Editing a nanobody against an Alistipes acetyltransferase

The surface this nanobody covered was made mostly of beta strands, bordered by loops and a short piece of helix, and it mixed aromatic, aliphatic and charged side chains. It belonged to a GNAT family acetyltransferase from Alistipes, whose sequence here may be just one domain of the protein.

Target sequence: MVRQEALPAAEIYVIRDSGNGFAAFAGIGADRLEMLFVAPSARGKGLGRELVEHVAVHCGVRRVDVNEQNAQAAGFYARMGFRIVSRDALDPSGRPYPILHLER

Starting nanobody: QVQLQESGGGLVQAGGSLRLSCAASGSISSLNADTWYRQAPGKQREWVATMVSGVGTNYASSVEGRFTLSRDNAKNTVYLQMNSLKPEDTAVYYCNLRQGTRAYWGQGTQVTVSS

This is the structural model for those sequences.
């Protein structure tokens, strides 16, 4: 079950485990997915897909940035319907870690 | 830029305790994930535990109940309290911080648990 929980700088959506911990979470700002994390113990259960679909449908999230070298994440977002719309050769800190800007 | 410094490793007898520290310096986002990994010689790196700011913690089953994450926000430091240590816990422990599209790593700290 996806639950909204507030943080000072972002909205978060969380799937909690049976205890006080979490199985997965997504952090969003405006229409961008800022962070997606699936706990390794909970991987392989479609939780990342569930969170992305939830925030896309209910919160209007349509953008995500991904490190170009992170092929697994880029592949995941492509399967979720995101397409590359632009690329920066440098990350926001000016370092040579290219960033793919994805939209759906 | 973020720099991470692990400390607190060492040699301890089975059943003993250690507390590892991961001190972060630089610009820390309010939305971040601090993760501990460990790697024994000749083995693949193993996830140990993750703390997500404002969300909670999650532990590998091999350490749950024995290891506890905590955070001192004033010092930007995450602690891994390791109790009831076993020889199987022997490894280099690495701290990882994720924020934005970046991941930052510490240099690692050796933990050796003798039988």
């Amino acid at each position: 079950m996806v639950r909204q929980e507030a943080l000072p700088a972002a909205e978060i959506y969380v799937i909690r485990d049976s205890g006080n911990g979490f199985a997965a979470f997504a952090g969003i700002g405006a229409d961008r997915l800022e962070m997606l994390f699936v706990a390794p113990s909970a991987r392989g259960k479609g939780l990342g897909r569930e969170l992305v679909e939830h925030v896309a449908v209910h919160c209007g999230v349509r953008r995500v940035d991904v490190n170009e070298q992170n092929a697994q994440a880029a592949g995941f977002y492509a399967r979720m319907g995101f397409r590359i719309v632009s690329r920066d050769a440098l990350d926001p800190s000016g370092r040579p870690y290219p960033i793919l800007h994805l939209e759906r | 830029q973020v720099q991470l410094q692990e400390s607190g490793g060492g040699l301890v007898q089975a059943g003993g305790s250690l507390r590892l520290s991961c001190a972060a310096s630089g610009s820390i986002s309010s939305l971040n994930a601090d993760t501990w990994y460990r790697q024994a010689p000749g083995k693949q790196r193993e996830w140990v535990a993750t703390m997500v700011s404002g969300v909670g913690t999650n532990y590998a089953s091999s350490v749950e109940g024995r290891f506890t994450l905590s955070r001192d926000n004033a010092k930007n430091t995450v602690y891994l309290q390791m109790n009831s240590l076993k020889p199987e816990d022997t490894a280099v422990y690495y701290c990882n911080l994720r924020q934005g599209t970046r991941a930052y790593w510490g240099q690692g700290t050796q933990v050796t648990v003798s039988s």

All structures were predicted, and every effect on binding was estimated from those models rather than measured. Residues are numbered sequentially along each chain, not by an antibody scheme. Each round edited the binder and compared it with the parent, the best design up to that point.

Round 1 put lysine in place of Leu31, in the binder's first recognition loop, CDR1. The leucine lay against the target's Phe25, Gly27 and Met35. The variant was predicted to engage the target less strongly than the parent, and was dropped. It had no reliable docked position, perhaps because a charge suited this greasy patch poorly.

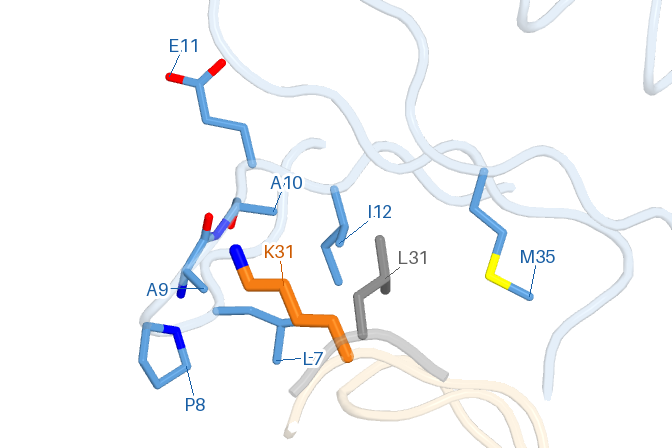
Lysine in place of Leu31, overlaid on the parent's pose near Ile12 and Met35, with the old side chain gray, the new one orange and target residues blue. In every panel, a dashed line is a polar contact in that particular model; the text goes by what most predictions agree on, which may be fewer bonds.

Round 2 put tryptophan in place of Ala33, a CDR1 residue that grazed the target's Met35. The edit weakened predicted binding and was discarded. The binder's placement became uncertain, possibly because there was no room for so large a ring.

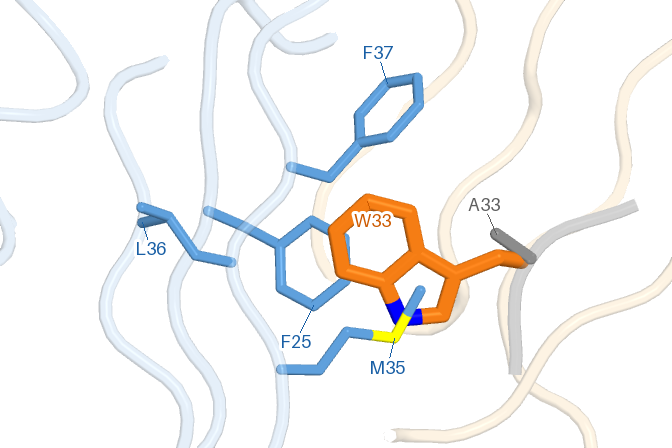
Tryptophan in place of Ala33, overlaid on the parent's pose beside target Phe25, Met35 and Phe37.

Round 3 put valine in place of Arg102, in CDR3. The arginine formed a salt bridge with the target's Asp91 and rested on Tyr97, but also sat near the positive Arg95. The modelled complex held together more tightly, and this variant became the parent. Valine packed against Asp91 and Pro92. Relief from charge repulsion, along with a compact nonpolar contact, may have outweighed the lost salt bridge.

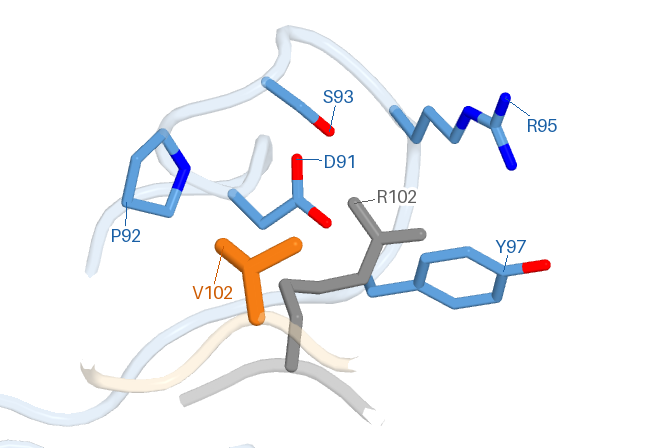
Valine in place of Arg102, with target Asp91, Pro92, Arg95 and Tyr97.

Round 4 tried tryptophan in place of Ala33 on this new parent, where the alanine still only brushed the target's Met35. With tryptophan present, predicted binding fell sharply, and the parent stayed. Again no convincing complex emerged, consistent with crowding.

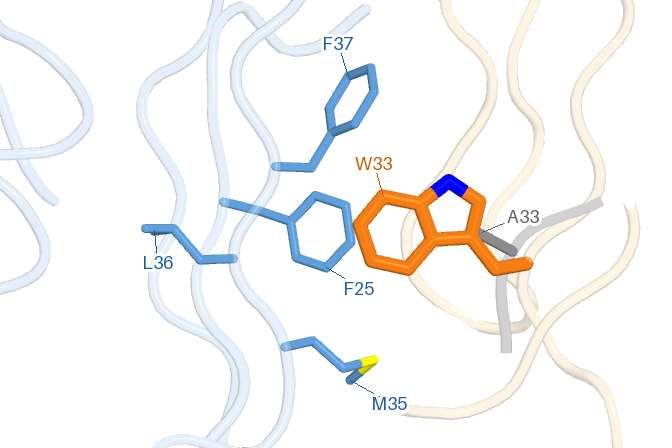
Tryptophan in place of Ala33, with target Phe25, Met35, Leu36 and Phe37.

Round 5 put methionine in place of Leu31, then nestled among the target's Ile12, Phe25, Gly27 and Met35. This variant was predicted to engage far less strongly and was set aside. It could not be docked with confidence. Methionine is nonpolar too, so the patch seemed to care about leucine's branched shape as well as its greasiness.

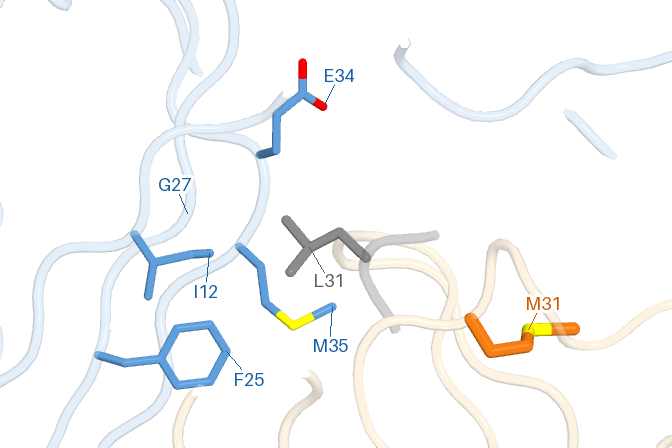
Methionine in place of Leu31, overlaid on the parent's pose near target Ile12, Phe25 and Met35.

Round 6 combined glutamate in place of Gly56 and threonine in place of Asn58, both in CDR2, with tyrosine in place of Val102. On the target, the glycine had skimmed Phe22, the asparagine had touched Phe22 and Ala39 and hydrogen-bonded to the Phe22 backbone, and the valine had met Asp91 and Pro92. Together the edits strengthened predicted binding, and all were carried forward.

Glu56 formed a salt bridge with the target's Arg16 and leaned on Phe22, while Thr58 kept the backbone hydrogen bond. Tyr102 packed against Asp91 and Arg95 and hydrogen-bonded to the latter. Elsewhere, the binder's Leu31 reached Glu34, and its Val55 left Phe22 and Phe25. The new charge pair was a plausible contributor, but no single edit could be credited.

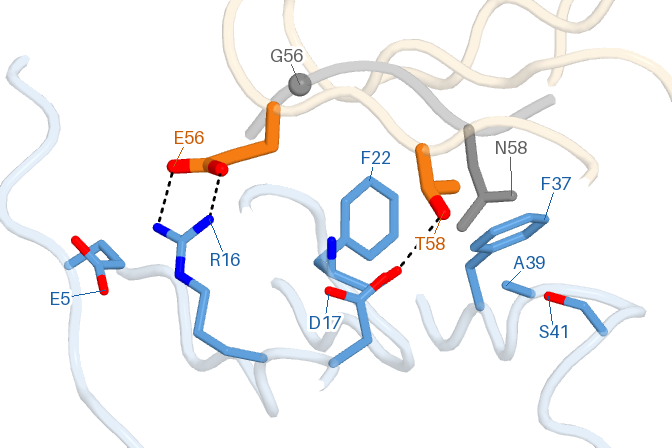
Glutamate in place of Gly56 and threonine in place of Asn58, with target Arg16, Phe22 and Ala39.

Round 7 put threonine in place of Leu31, which now touched the target's Phe25, Gly27, Glu34 and Met35. The complex was predicted to be much less tight, so leucine stayed. No dependable pose was found. Threonine is branched but shorter and more polar, and probably could not fill the same space.

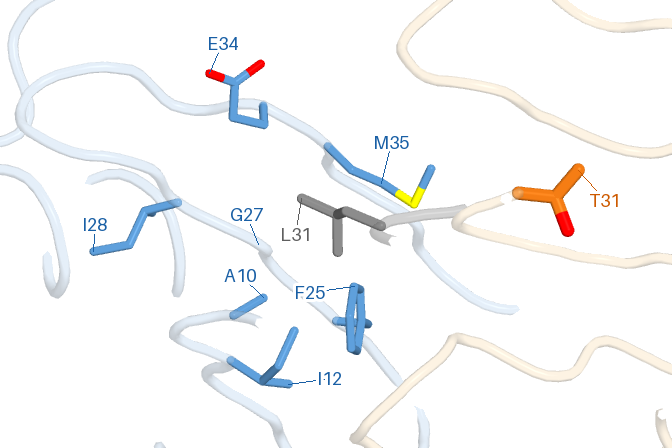
Threonine in place of Leu31, overlaid on the parent's pose near target Phe25, Glu34 and Met35.

Round 8 put serine in place of Thr58, which lay on the target's Phe22 and hydrogen-bonded to its backbone. With serine there, computed binding stayed about level, and the parent was retained. Serine preserved both interactions, and the binder's Thr50 also came against Phe22. Threonine's hydroxyl seemed to matter more than its methyl group.

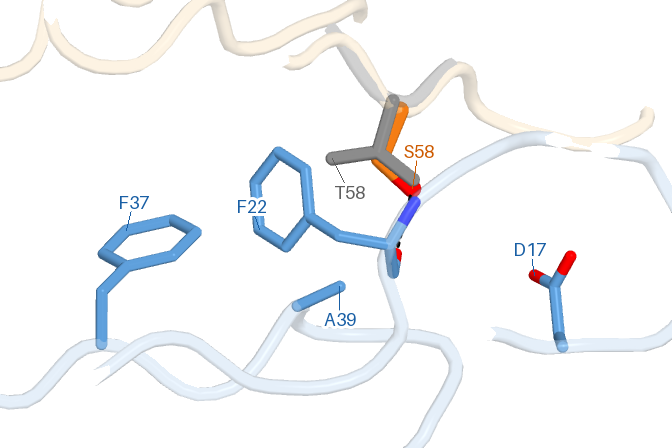
Serine in place of Thr58, with target Phe22, Phe37 and Ala39.

Round 9 put alanine in place of Thr57, a CDR2 residue in glancing contact with the target's Gly21 and Phe22. The variant was predicted to engage more strongly and took over as parent. Alanine's own contacts were just as faint and did not explain the gain. The binder may have settled differently: its Leu31 and Val52 picked up the target's Ile12, while Leu31 left Phe25 and Ala33 left Met35.

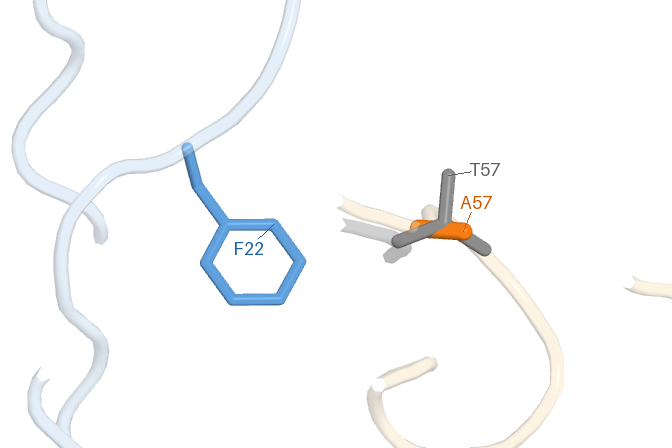
Alanine in place of Thr57, beside target Phe22.

Round 10 returned to tryptophan in place of Ala33, now that the alanine rested on the target's Phe25. The edit greatly weakened predicted binding and was rejected. Once more the binder found no trustworthy position, suggesting that even with an aromatic neighbor the space was too tight for tryptophan.

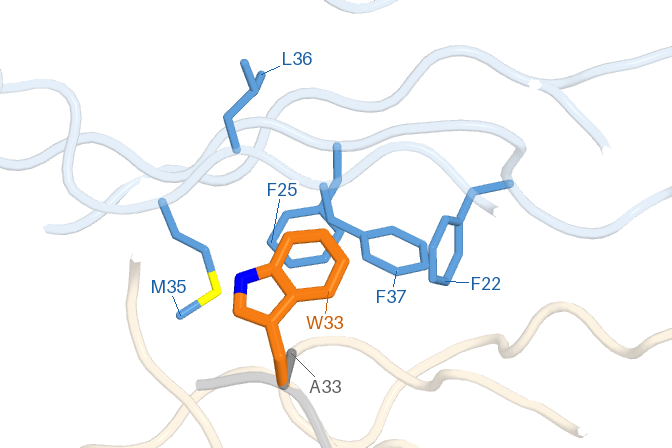
Tryptophan in place of Ala33, overlaid on the parent's pose near target Phe22, Phe25 and Met35.

Round 11 put leucine in place of Arg98, a CDR3 residue that hydrogen-bonded to the backbone of the target's Leu36. The modelled complex was far less tight, and arginine was kept. Leucine packed against Met35 without that bond. Nonpolar contact apparently could not replace arginine's long reach and polar tip.

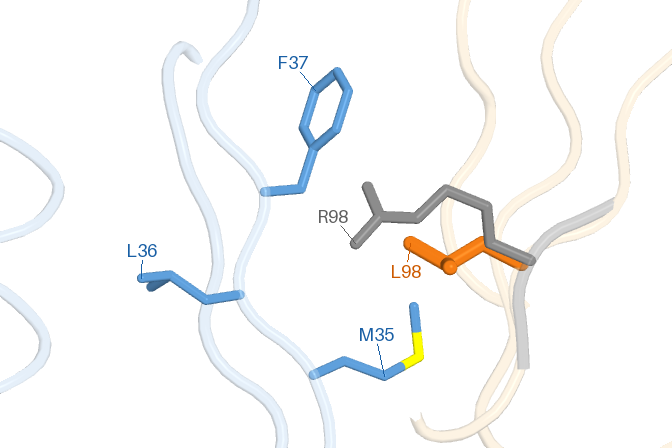
Leucine in place of Arg98, with target Met35, Leu36 and Phe37.

Round 12 put valine in place of Tyr102, which by then lay against the target's Asp91 and Pro92. With valine restored, predicted binding rose, giving a new parent. Valine touched only Pro92, while the binder's Arg98 traded its Leu36 hydrogen bond for packing on Met35. A compact side chain seemed to suit this target loop, and the earlier combined edit may have gained despite its tyrosine.

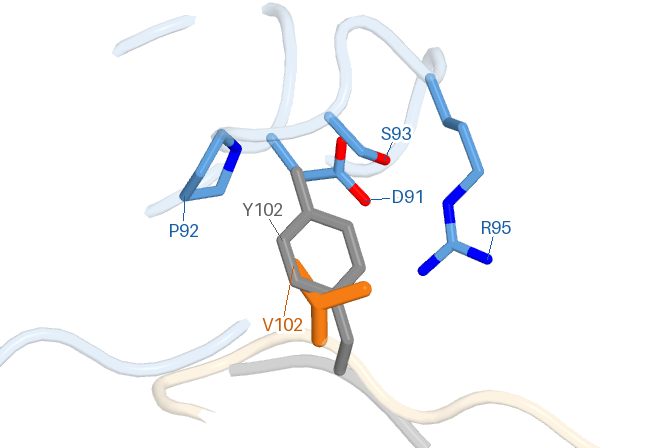
Valine in place of Tyr102, with target Asp91, Pro92 and Arg95.

Round 13 put proline in place of Glu56, which paired with the target's Arg16 and leaned on Phe22. The variant was predicted to engage less strongly and went no further. Proline touched Asn20 instead, and packing shifted across the interface, with the binder's Leu31 losing Ile12 and its Val55 regaining Phe22. The missing salt bridge was a likely cause, though proline's rigid backbone may also have mattered.

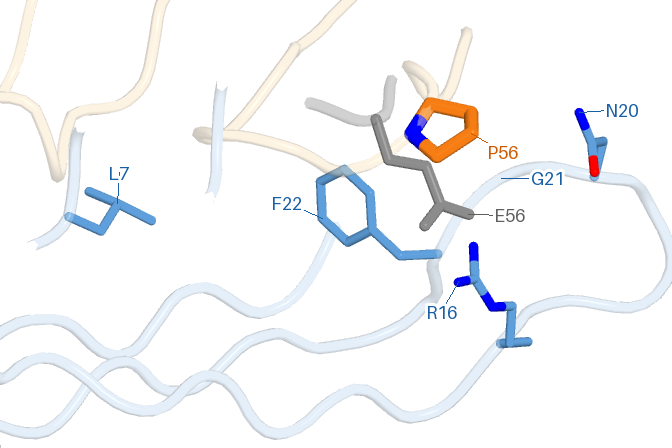
Proline in place of Glu56, with target Arg16, Asn20 and Phe22.

Round 14 combined arginine in place of Val52 in CDR2, valine in place of Thr58, and isoleucine in place of Thr101 in CDR3. Val52 sat among the target's Ile12, Phe22 and Phe25, Thr58 held the Phe22 backbone, and Thr101 touched Asp65 and Ile99. The set weakened predicted binding severely, and none of it was kept. No credible pose remained. A charge in a nonpolar cluster and the loss of hydroxyl groups were both suspects, but the blame could not be divided.

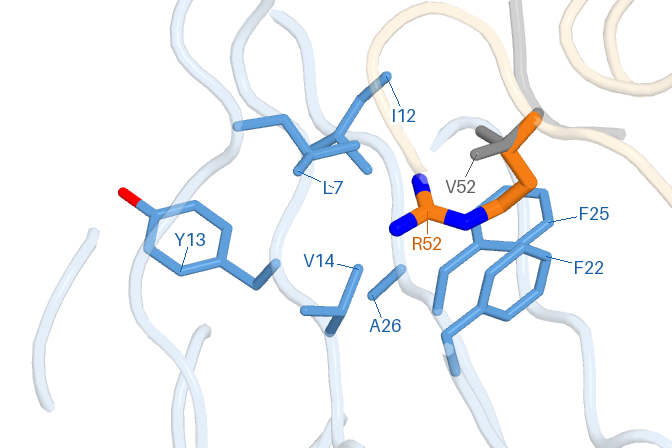
Arginine in place of Val52, overlaid on the parent's pose near target Ile12, Phe22 and Phe25.

Round 15 put leucine in place of Thr58, still hydrogen-bonded to the backbone of the target's Phe22. The complex was predicted to be much less tight, and threonine remained. Leucine packed on Phe22 and Phe37 but lost the bond, and the binder's Leu31 slipped off Met35. Asparagine, threonine and serine had all made that bond, so a polar group here was probably worth more than extra packing.

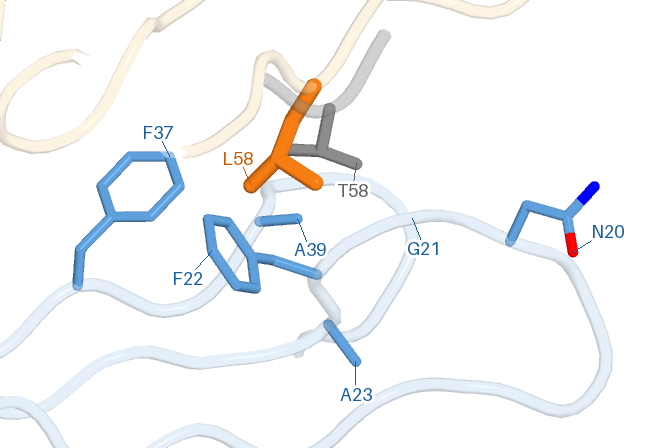
Leucine in place of Thr58, with target Phe22, Phe37 and Ala39.

Round 16 put phenylalanine in place of Thr101, which rested on the target's Asp65 and Ile99. With the ring in place, computed binding fell, and the parent stood. Phenylalanine kept both neighbors and added Pro92, while the binder's Glu64 and Tyr104 gained hydrogen bonds to Asn20 and Ser93. These added contacts did not account for the decline.

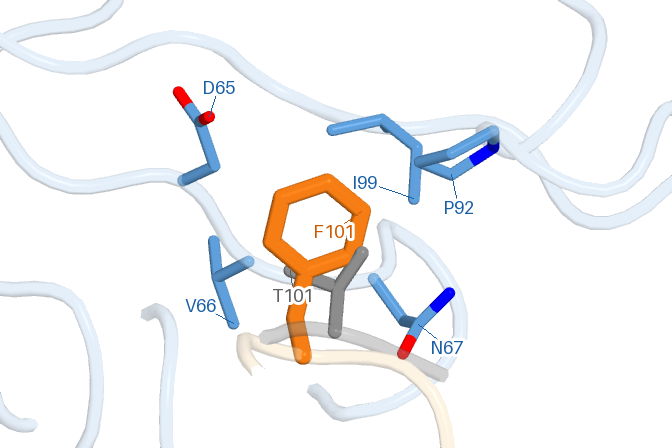
Phenylalanine in place of Thr101, with target Asp65, Pro92 and Ile99.

Round 17 put histidine in place of Arg98, now lying against the target's Met35. The variant was predicted to engage less strongly and was not adopted. Histidine also touched Met35, leaving the cause unclear. Like leucine, it is shorter than arginine and lacks its dependable positive charge, either of which might have mattered.

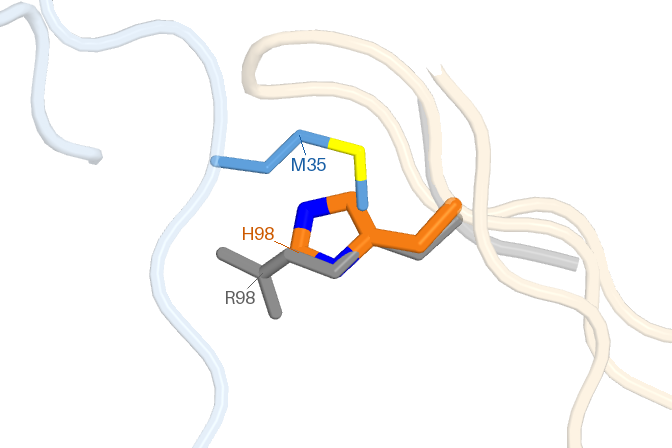
Histidine in place of Arg98, beside target Met35.

The best design overall was the parent from round 12, with a confidently modelled interface and much stronger predicted binding than the start. It carried glutamate in place of Gly56, alanine in place of Thr57, threonine in place of Asn58 and valine in place of Arg102.

Final nanobody: QVQLQESGGGLVQAGGSLRLSCAASGSISSLNADTWYRQAPGKQREWVATMVSGVEATYASSVEGRFTLSRDNAKNTVYLQMNSLKPEDTAVYYCNLRQGTVAYWGQGTQVTVSS

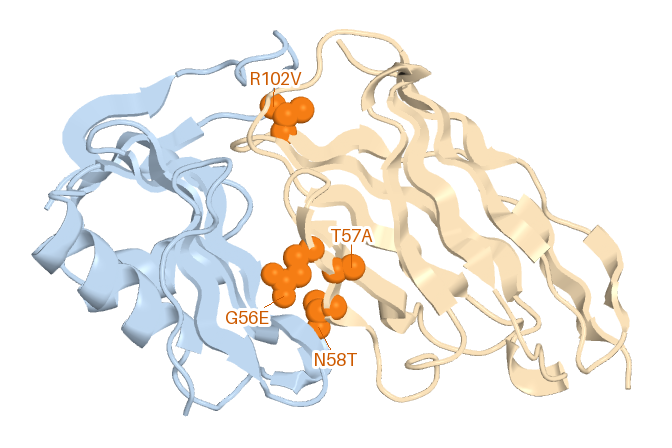
The final complex, with the target pale blue, the binder pale orange and the side chains that differ from the start shown as orange spheres.

The predictions favored a binder that covered the target's Ile12, Phe22, Phe25 and Met35 with modest nonpolar side chains: leucine at binder position 31, alanine at 33 and valine at 52. Its unedited Trp47 and Thr50 extended that cover to Ala39, Pro40 and Phe37. Around this core, they favored glutamate at 56 facing the target's Arg16, a small hydrogen-bonding residue at 58 for the Phe22 backbone, and arginine at 98. Alanine suited 57, threonine suited 101 beside Asp65 and Ile99, and valine suited 102 against Pro92.

The models argued against lysine, methionine or threonine at binder position 31, proline at 56, a purely nonpolar side chain at 58, leucine or histidine at 98, and a positive charge at 102 near the target's Arg95. They also disfavored large aromatic rings at 33, 101 and 102, where smaller side chains were predicted to bind better.